The target is a DUF4279 domain-containing protein from the bacterium *Stenotrophomonas maltophilia*, a family named for a domain whose function has not been assigned. The chain used here may be only one domain of the full protein. The binder is a minibinder of 89 residues, built mainly from helices.

Target sequence: MIEKTTYAISLRITHPDMDASLFEGELGLAPEIFYTAGDPKLAGNGREIGGVRKESFWCHAYSIEDGDELEASLDKLVMGLERKKDFLRRIAASGGRAEFFIGWFSSTNSGFVLKSRTLRHLADLDLDLSFDIYPS

Starting binder: MAEVLKEAKKLADKTIKKVSKPGRKNPEFLADDLIGVSYDLIEKNPEVDEALKQKMVKEYEKLAEKHKVPLTSKAYQLLVKALAKVPFN

The two are predicted to dock like this:
Amino acid sequence: MIEKTTYAISLRITHPDMDASLFEGELGLAPEIFYTAGDPKLAGNGREIGGVRKESFWCHAYSIEDGDELEASLDKLVMGLERKKDFLRRIAASGGRAEFFIGWFSSTNSGFVLKSRTLRHLADLDLDLSFDIYPS
Amino acid sequence: MAEVLKEAKKLADKTIKKVSKPGRKNPEFLADDLIGVSYDLIEKNPEVDEALKQKMVKEYEKLAEKHKVPLTSKAYQLLVKALAKVPFN
Repeated sequence: MIEKTTYAISLRITHPDMDASLFEGELGLAPEIFYTAGDPKLAGNGREIGGVRKESFWCHAYSIEDGDELEASLDKLVMGLERKKDFLRRIAASGGRAEFFIGWFSSTNSGFVLKSRTLRHLADLDLDLSFDIYPS
Repeated sequence: MAEVLKEAKKLADKTIKKVSKPGRKNPEFLADDLIGVSYDLIEKNPEVDEALKQKMVKEYEKLAEKHKVPLTSKAYQLLVKALAKVPFN
């Protein structure tokens, strides 16, 4: 019986009113999903479900190489965002929030280390870490 | 009535499996997606009444727990509220 630990990383941005359709051009990353505050709520099947989005949202799902440790992947991704510092700072300064959203799936005891250098880079870019942990 | 509930369970199972992948979606999107599927089904089946809608929501909750993506209390309330407003036209 083989026990597995897997994870996924996405970059997520929320903002009270920014036009999320512009974030792809700012970041050079294609969104998996986005909407802008005031847009009608749509389900994944395209159907209007009533109400409007109360804030803007944007999400890019990263492709992660099998076998890479979480910290190594985060280091690469944060380094890839260094040239986008001004935009990310603008998100934070105007009431928004940017984060790496990490899904962590494990059926056994698991863990990881985040190096202080990587944490400093994240803080410098105003990037939070958010974990959604799925125990077996 | 039994056929509608069976179809609801099938569509919900597919939707929840899609969301259960780590890091893909959050519980808020699950509720939205289940609402969308339910609206399509109710539109096609005018015999759906409030009792059947409640059964549908209960089955969604069971399936979400089975797939380890449980509906939060907030998501559950959104689902119930949205389905209560769908007309039977």

The site on the target is a strand surface edged by loops. One part is greasy and aromatic, with Ile33, Tyr35, Phe57, Phe101, Trp104 and Phe105. Around it sit charged residues: Glu32 and Asp132 are negative, while Arg12, Arg47 and Arg53 are positive. A loop running through Gly44, Asn45 and Ile49 completes it.

The starting binder met this surface with two segments. In its first long loop, Pro22 packed on the target's Phe105, Arg24 paired with the target's Glu32, and Phe29 sat against Ile33, Tyr35 and Phe57. In helix 2, Asp32 formed a salt bridge with Arg53, Tyr39 packed on Arg47 and Ile49, and Asp40 and Glu43 both paired with Arg47.

All the structures and binding effects below were computed, not measured, so each is a prediction. Each round altered the best design so far, called the parent.

## Round 1: E28Q and D32E

Glu28, in the binder's long loop, had no steady contact with the target. Asp32, at the start of helix 2, packed on the target's Ile49 and formed a salt bridge with Arg53. E28Q removed a negative charge; D32E kept the charge on a longer side chain.

The pair ranked far higher than the starting design and became the new parent. Gln28 now lightly touched Arg12 and Phe57, and Glu32 kept both of Asp32's contacts. Losing a negative charge near the target's other residues may have mattered less than the longer reach at 32, or more; the round can't separate the two.

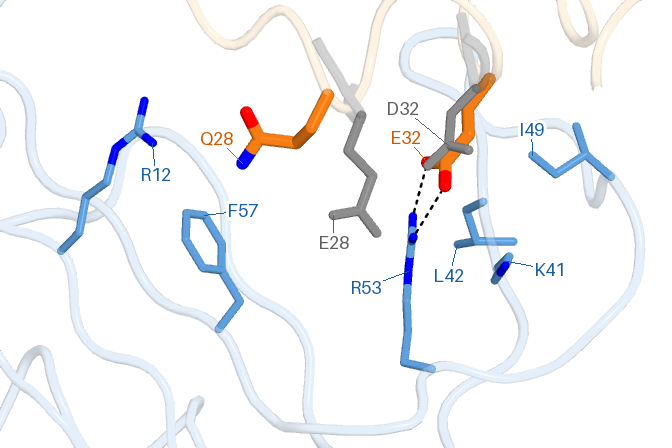
Close-up of D32E and E28Q, with the old side chains in gray, the new ones in orange and target residues including Arg12, Ile49, Arg53 and Phe57 in blue. Each close-up shows one of several predicted models, with close polar atoms joined by dashes; only those that persist from model to model count as bonds in the text.

## Round 2: P22G and E43I

Pro22, in the long loop, packed on the target's Phe105. Glu43, near the end of helix 2, held a salt bridge with Arg47. P22G stripped away the side chain, and E43I swapped a charged one for a greasy one.

Predicted binding was greatly reduced, and the parent stayed in place. The model no longer settled on a confident placement for the binder, so there are no new contacts to read. A likely reason is that both edits gave up a contact, one nonpolar and one charged, though their shares are unknown.

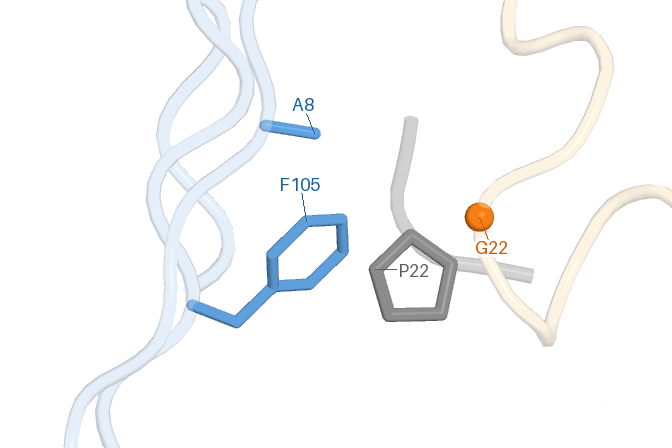
Close-up of P22G, with the variant laid onto the earlier design's pose, near the target's Ala8 and Phe105.

## Round 3: R24K and P27R

Both edits fell in the long loop. Arg24 formed a salt bridge with the target's Glu32, while Pro27 had no steady contact. R24K kept the positive charge, and P27R introduced one.

Predicted affinity was higher, and this double edit became the parent. Lys24 touched Glu32 only lightly, but Arg27 formed a salt bridge with Asp132 and packed on Tyr134. The new pairing of opposite charges at 27 probably helped, although R24K came along with it and was not tested alone.

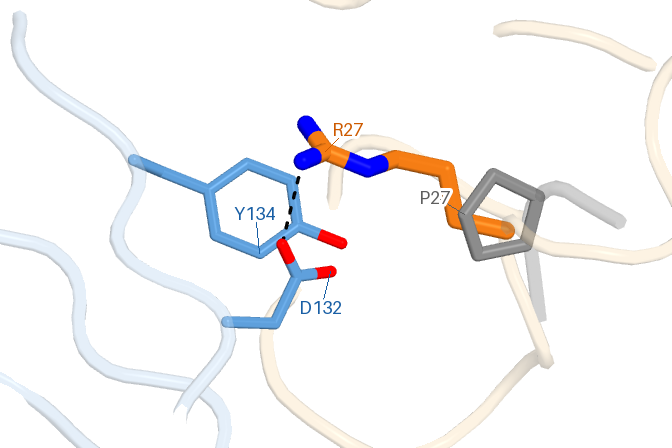
Close-up of P27R with the target's Asp132 and Tyr134.

## Round 4: E61D

Glu61 lies in helix 3 and had no steady contact with the target. E61D shortened the side chain and kept its negative charge.

Computed binding was essentially unchanged, so the parent was kept. Asp61 made no steady contact either. A small change of the same charge, away from the interface, would be expected to matter little.

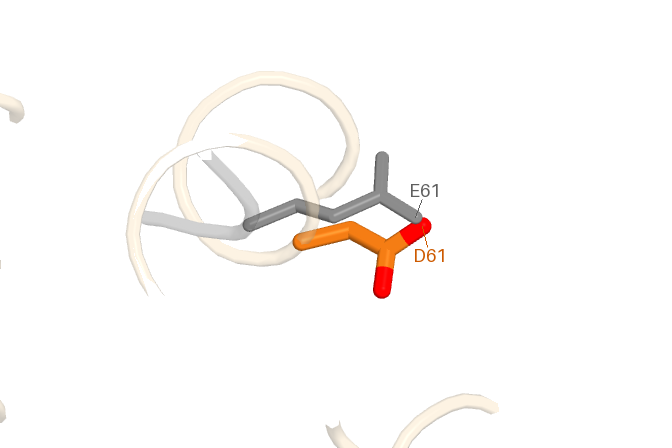
Close-up of E61D, where no target residue is close enough to be drawn.

## Round 5: P22L and F29Q

This round returned to Pro22, still packed on the target's Phe105, and added Phe29, which packed on Tyr35 and Phe57. P22L offered a larger, more flexible nonpolar side chain; F29Q replaced an aromatic ring with a polar amide.

The combination ranked far lower, leaving the parent as it was. The binder shifted on the target: Leu22 made only slight contact with Glu32, Gln29 packed on Ile33, and Gln28 lost its hydrogen bond to Arg12. Losing the ring from an aromatic pocket is a plausible cause, but P22L may share the blame.

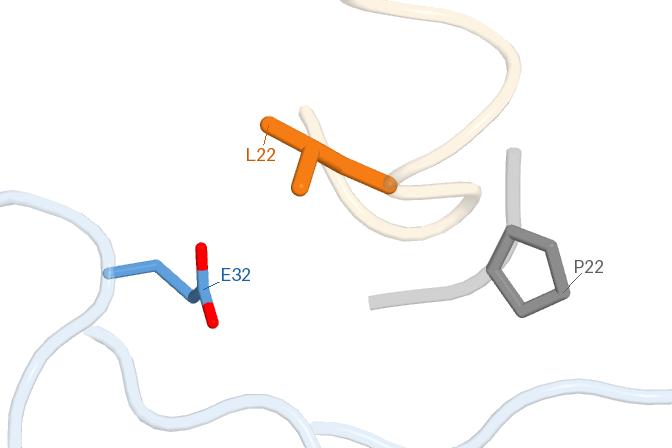
Close-up of P22L, with the old binder laid onto the new pose, near the target's Glu32.

## Round 6: K24E and F29E

Lys24 lightly touched the target's Glu32, and Phe29 again packed on Tyr35 and Phe57. K24E reversed a charge, while F29E put a charge where the ring had been.

The two together were predicted to be strongly harmful, and the parent was retained. The pose moved. Glu24 brushed Arg12, Phe101 and Asp132, and Glu29 had only a slight contact with Arg53. Nearby, Lys21 packed on Ala61, and Lys25 packed on Phe57 and paired with Glu55, but Arg27 lost its salt bridge with Asp132 and Gln28 its hydrogen bond to Arg12. Adding negative charge close to the target's own acids, and removing the ring, probably both worked against this design.

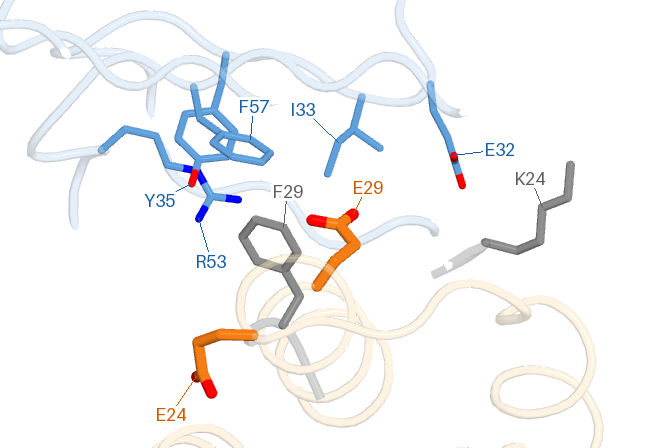
Close-up of F29E and K24E with target residues including Glu32, Ile33, Tyr35 and Phe57.

## Round 7: S20E

Ser20, at the start of the long loop, lightly touched the target's Phe105 and Tyr134. S20E made this small polar residue longer and negatively charged.

The edit ranked higher, and the parent now carried Glu20. Its own contact was slight, with Tyr134 alone. The gains were elsewhere: Pro22 packed on Trp104, Arg27 packed on Asp132, and Glu43 packed on Arg47. The benefit may therefore be indirect, through a better fit of neighboring residues, but the contacts don't establish how.

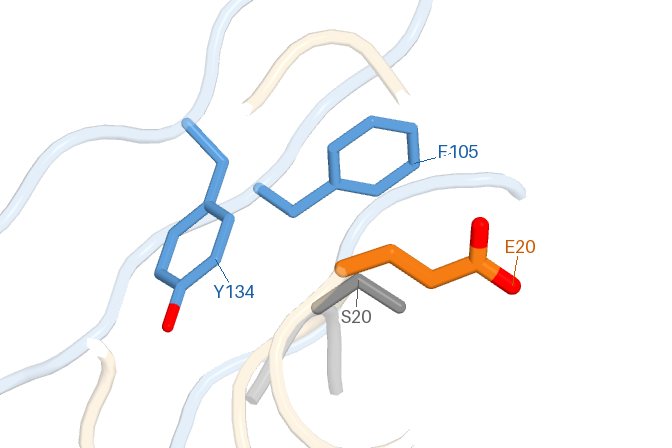
Close-up of S20E with the target's Phe105 and Tyr134.

## Round 8: V37I and E61D

Val37, in helix 2, lightly touched the target's Asn45. V37I made it slightly larger. E61D, the helix 3 edit from round 4, came back alongside it.

Predicted binding fell sharply, and the parent did not change. Ile37 still only grazed Asn45, and Asp61 touched nothing, yet Pro22 lost its packing on Tyr7 and Trp104, and Arg27 its packing on Asp132. Because E61D alone had been neutral on an earlier parent, V37I is the likelier cause, perhaps through its added bulk.

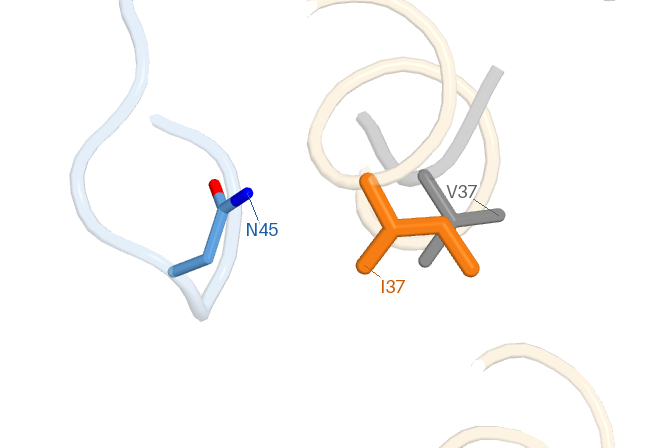
Close-up of V37I with the target's Asn45.

## Round 9: E65K and A84K

Glu65 in helix 3 and Ala84 in helix 4 both lacked steady target contacts. E65K reversed a charge, and A84K added one.

The double edit came out far lower in the ranking, so the parent remained. Neither lysine reached the target. Arg27 gained a hydrogen bond to Tyr134 but stopped packing on Asp132, and Pro22 lost its packing on Gly103 and Trp104. These distant edits evidently went with changes at the interface, but the contacts don't explain why.

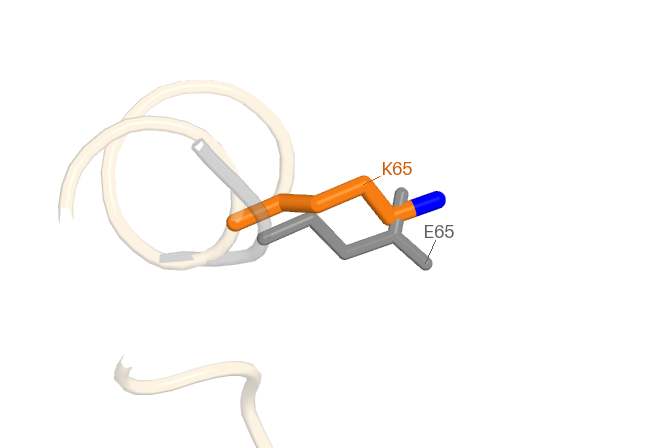
Close-up of E65K, where no target residue is close enough to be drawn.

## Round 10: F88V

Phe88, in the loop at the binder's end, lightly touched the target's Arg47. F88V replaced its ring with a smaller nonpolar side chain.

Computed binding went down, and the parent was not replaced. Val88 had no steady contact. Arg27 also stopped packing on Asp132, and Glu43 stopped packing on Arg47. The smaller side chain may simply be too short to do what Phe88 did.

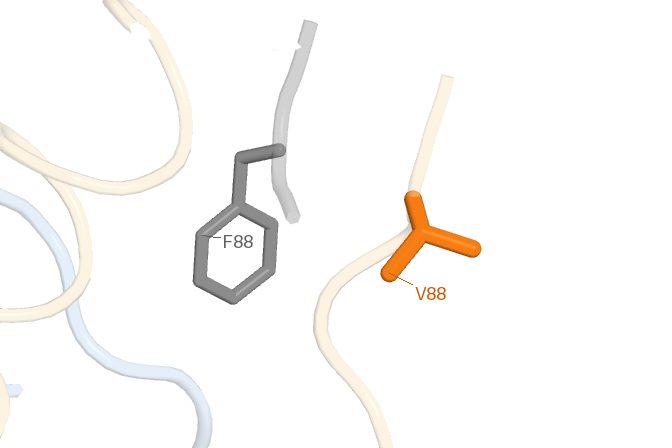
Close-up of F88V, with the old binder laid onto the new pose and no target residue close enough to be drawn.

## Round 11: F29S and F88M

Phe29 now packed on the target's Ile33, Tyr35 and Phe57, and Phe88 still lightly touched Arg47. F29S left a small polar residue, and F88M a flexible nonpolar one.

Predicted affinity was far lower, so the parent carried on. Neither new residue made a steady contact, and Pro22 lost Tyr7 and Trp104 while Arg27 lost its packing on Asp132. Serine is too small and polar to replace an aromatic ring here, which probably contributed, though F88M may have too.

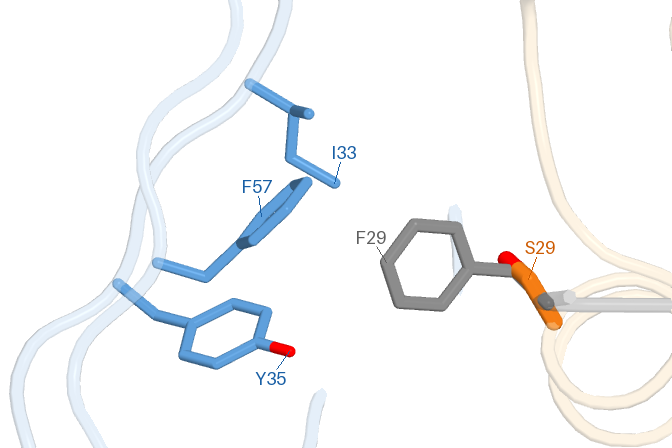
Close-up of F29S with the target's Ile33, Tyr35 and Phe57.

## Round 12: K25F and Q77K

Lys25, in the long loop, and Gln77, in helix 4, had no steady contacts with the target. K25F exchanged a charge for an aromatic ring; Q77K added a positive charge.

The pair was predicted to be harmless but no help, and the parent stood. Phe25 and Lys77 made no steady contacts either, which fits the flat result.

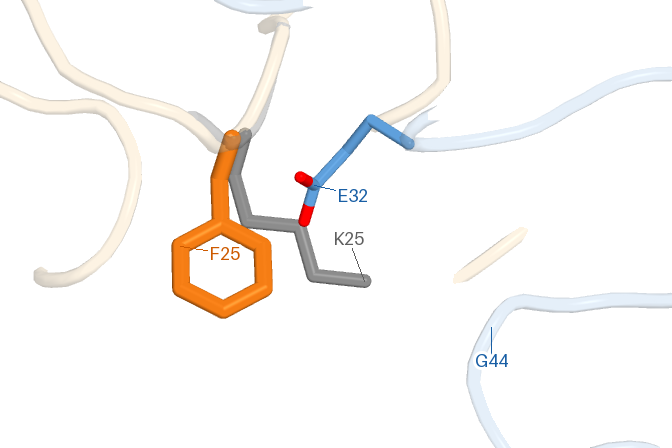
Close-up of K25F with the target's Glu32 and Gly44.

## Round 13: K25N and E32I

Lys25 was again without a steady contact, whereas the binder's Glu32 packed on the target's Ile49 and held its salt bridge with Arg53. K25N put a short polar side chain in the loop, and E32I a greasy one at the start of helix 2.

This variant ranked lower, and the parent kept its place. That came despite many new contacts. Asn25 hydrogen-bonded to Ser10, Arg12 and Glu32 and packed on Arg12 and Cys59, while the backbones of Gly23, His67 and Lys68 gained hydrogen bonds to Asp132 or Tyr134. Ile32 packed on Ala43 and Ile49, but the salt bridge was gone, as was Pro22's packing on Tyr7 and Trp104 and Arg27's on Asp132. Leaving Arg53 without its charged partner may have outweighed the gains.

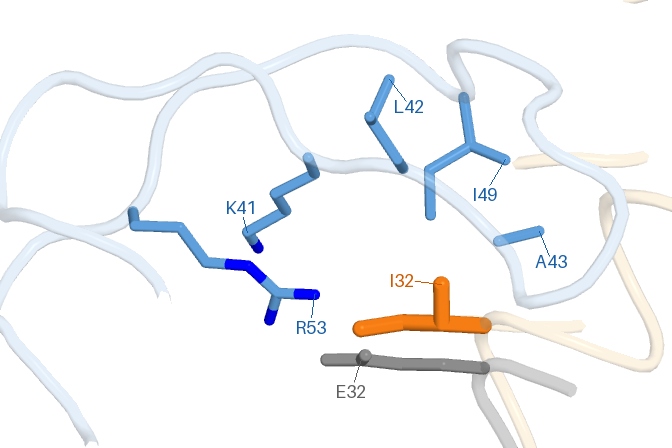
Close-up of E32I with target residues including Ala43, Ile49 and Arg53.

## Round 14: V37I and E50K

Val37 lightly touched the target's Asn45, and Glu50, in helix 3, had no steady contact. V37I repeated the small increase in size from round 8, and E50K reversed a charge.

Together they were predicted to be very harmful, and the parent was left unchanged. The model gave no placement it could trust, so the contacts can't explain the drop. Extra bulk at 37 is again a possible reason, but E50K was never tried alone.

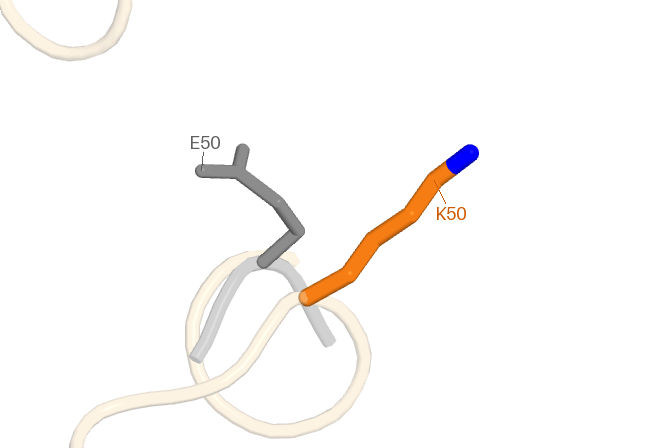
Close-up of E50K, with the variant laid onto the earlier design's pose and no target residue close enough to be drawn.

## Round 15: R27Y and E32L

Arg27 packed on the target's Asp132 and Tyr134, formed a salt bridge with Asp132 and hydrogen-bonded to the backbone of Ile133. Glu32 packed on Ile49 and paired with Arg53. R27Y and E32L each replaced a charged side chain with an uncharged one.

The result was a far lower rank, and the parent survived. No reliable pose emerged. Both edits removed a charge that had faced its opposite on the target, a likely reason for the loss, though the round can't divide it between them.

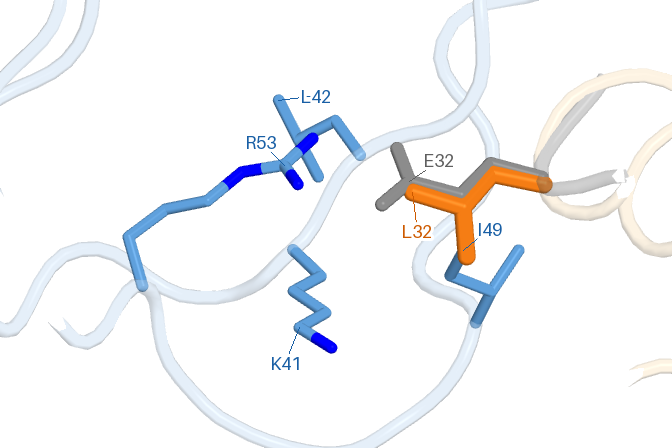
Close-up of E32L, with the variant laid onto the earlier design's pose, near target residues including Ile49 and Arg53.

## Round 16: E43Y

Glu43, near the end of helix 2, packed on the target's Arg47 and formed a salt bridge with it. E43Y put a bulky aromatic ring in place of the negative charge.

Predicted binding was much reduced by this single edit, and the parent held. The model again failed to place the binder with confidence. Tyrosine can't supply the negative charge that paired with Arg47, which probably accounts for at least part of the drop.

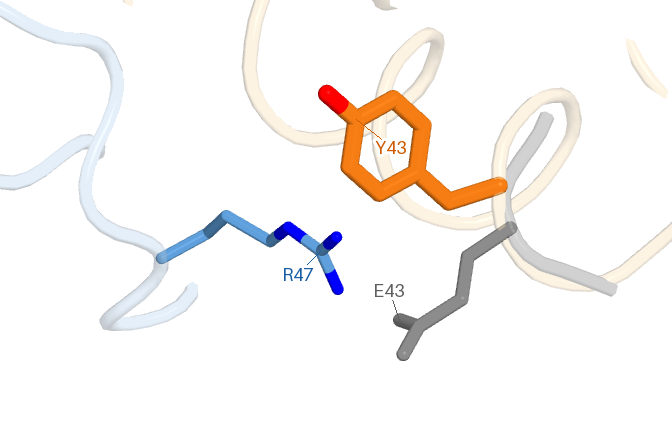
Close-up of E43Y, with the variant laid onto the earlier design's pose, near the target's Arg47.

## Round 17: E20L and E32M

Glu20 lightly touched the target's Tyr134, while the binder's Glu32 packed on Ile49 and paired with Arg53. E20L and E32M both traded a negative charge for a nonpolar side chain.

The two edits ranked far lower, and the parent was unaffected. The pose shifted. Leu20 grazed Phe105 and Tyr134; Met32 packed on Leu42, Ala43 and Ile49, and its backbone hydrogen-bonded with that of Gly44. Ile35 also reached Ala43, but Pro22 lost Tyr7, Gly103 and Trp104. More greasy contact at 32 did not make up for the change, perhaps because Arg53 had lost its partner.

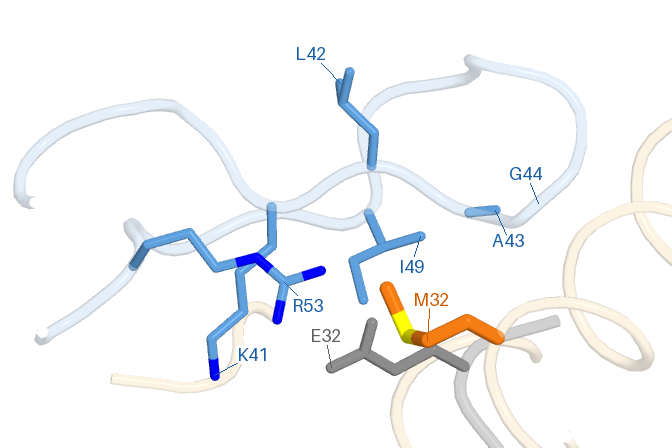
Close-up of E32M with target residues including Leu42, Ala43, Ile49 and Arg53.

## Round 18: E32R and Y39N

Glu32 still packed on the target's Ile49 and paired with Arg53, and Tyr39, further along helix 2, packed on Arg47 and Ile49. E32R reversed the charge; Y39N replaced a ring with a small polar side chain.

Computed binding dropped heavily, and the parent stayed. No pose could be trusted. An arginine at 32 would place positive charge near the target's Arg53, so repulsion is a reasonable suspicion, with the lost ring at 39 a possible second cause.

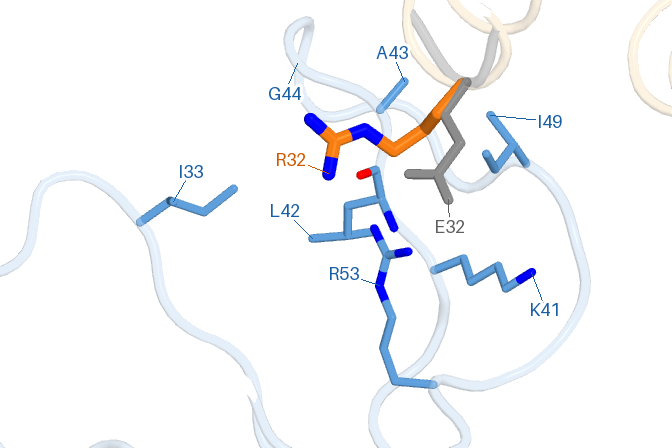
Close-up of E32R, with the variant laid onto the earlier design's pose, near target residues including Ile49 and Arg53.

## Round 19: K24R and Y39L

Lys24 now packed on the target's Glu32, and Tyr39 packed on Arg47 and Ile49. K24R kept the positive charge, while Y39L kept a nonpolar side chain but lost the ring.

The variant was predicted to bind less well, and the parent was not displaced. Arg24 only skimmed Phe101, whereas Leu39 still packed on Arg47 and Ile49. Arg27 gained a hydrogen bond to Tyr134, but Pro22 lost its packing on Tyr7, Gly103 and Trp104. Lys24's lost contact with Glu32 may have contributed; the contacts don't settle it.

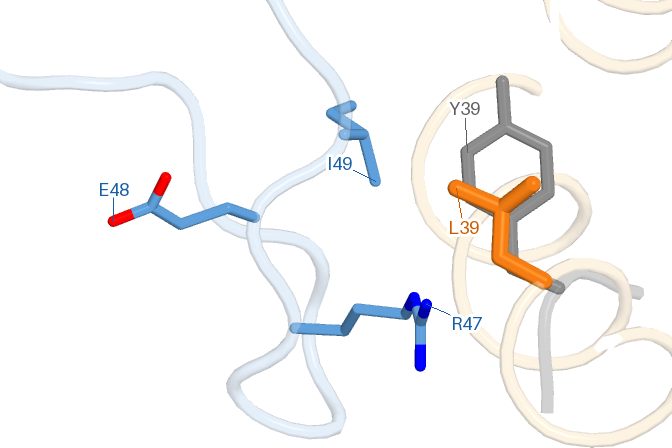
Close-up of Y39L with the target's Arg47, Glu48 and Ile49.

## The final design

The best design was the parent that emerged from round 7. It carries S20E, R24K, P27R, E28Q and D32E, and ranked far higher than the starting binder.

Final binder: MAEVLKEAKKLADKTIKKVEKPGKKNRQFLAEDLIGVSYDLIEKNPEVDEALKQKMVKEYEKLAEKHKVPLTSKAYQLLVKALAKVPFN

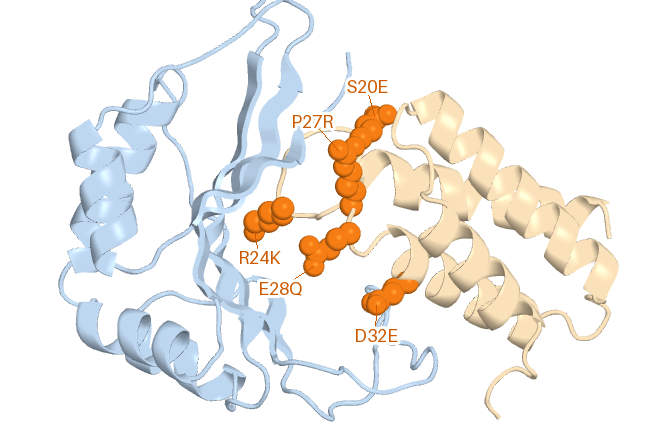
The whole final complex, with the target in pale blue, the binder in pale orange and the side chains that differ from the start shown as orange spheres.

## What this target wants from a binder

The predictions favor a binder that matches the site's two characters, greasy and charged. In the long loop, Phe29 fills the aromatic patch of Ile33, Tyr35 and Phe57. Glutamine, glutamate and serine there all went with large predicted losses, always beside a second edit. Pro22 rests against Tyr7, Gly103, Trp104 and Phe105; glycine and leucine fared badly, again in company. A compact nonpolar residue at 22 and an aromatic one at 29 are the safer choices.

Charge should oppose charge. A positive residue at 24 suits the target's Glu32, with lysine the version carried forward, and arginine at 27 suits Asp132. On helix 2, a negative residue at 32 faces Arg53: isoleucine, leucine, methionine and arginine all came with lower predicted binding, though never alone. Glu43 faces Arg47, and there the evidence is firmer, since E43Y was harmful by itself. Asp40 also pairs with Arg47, but it was never varied.

Tyr39 is best left aromatic, although neither of its replacements was tested alone. Val37 appears to have little room for growth, and Phe88 is worth keeping, since F88V alone lowered the ranking.

Avoid greasy or like-charged side chains opposite the target's arginines, and negative ones beside Glu32. Distance from the target is no guarantee of safety either: E61D was harmless, as was K25F with Q77K, but E65K with A84K was not.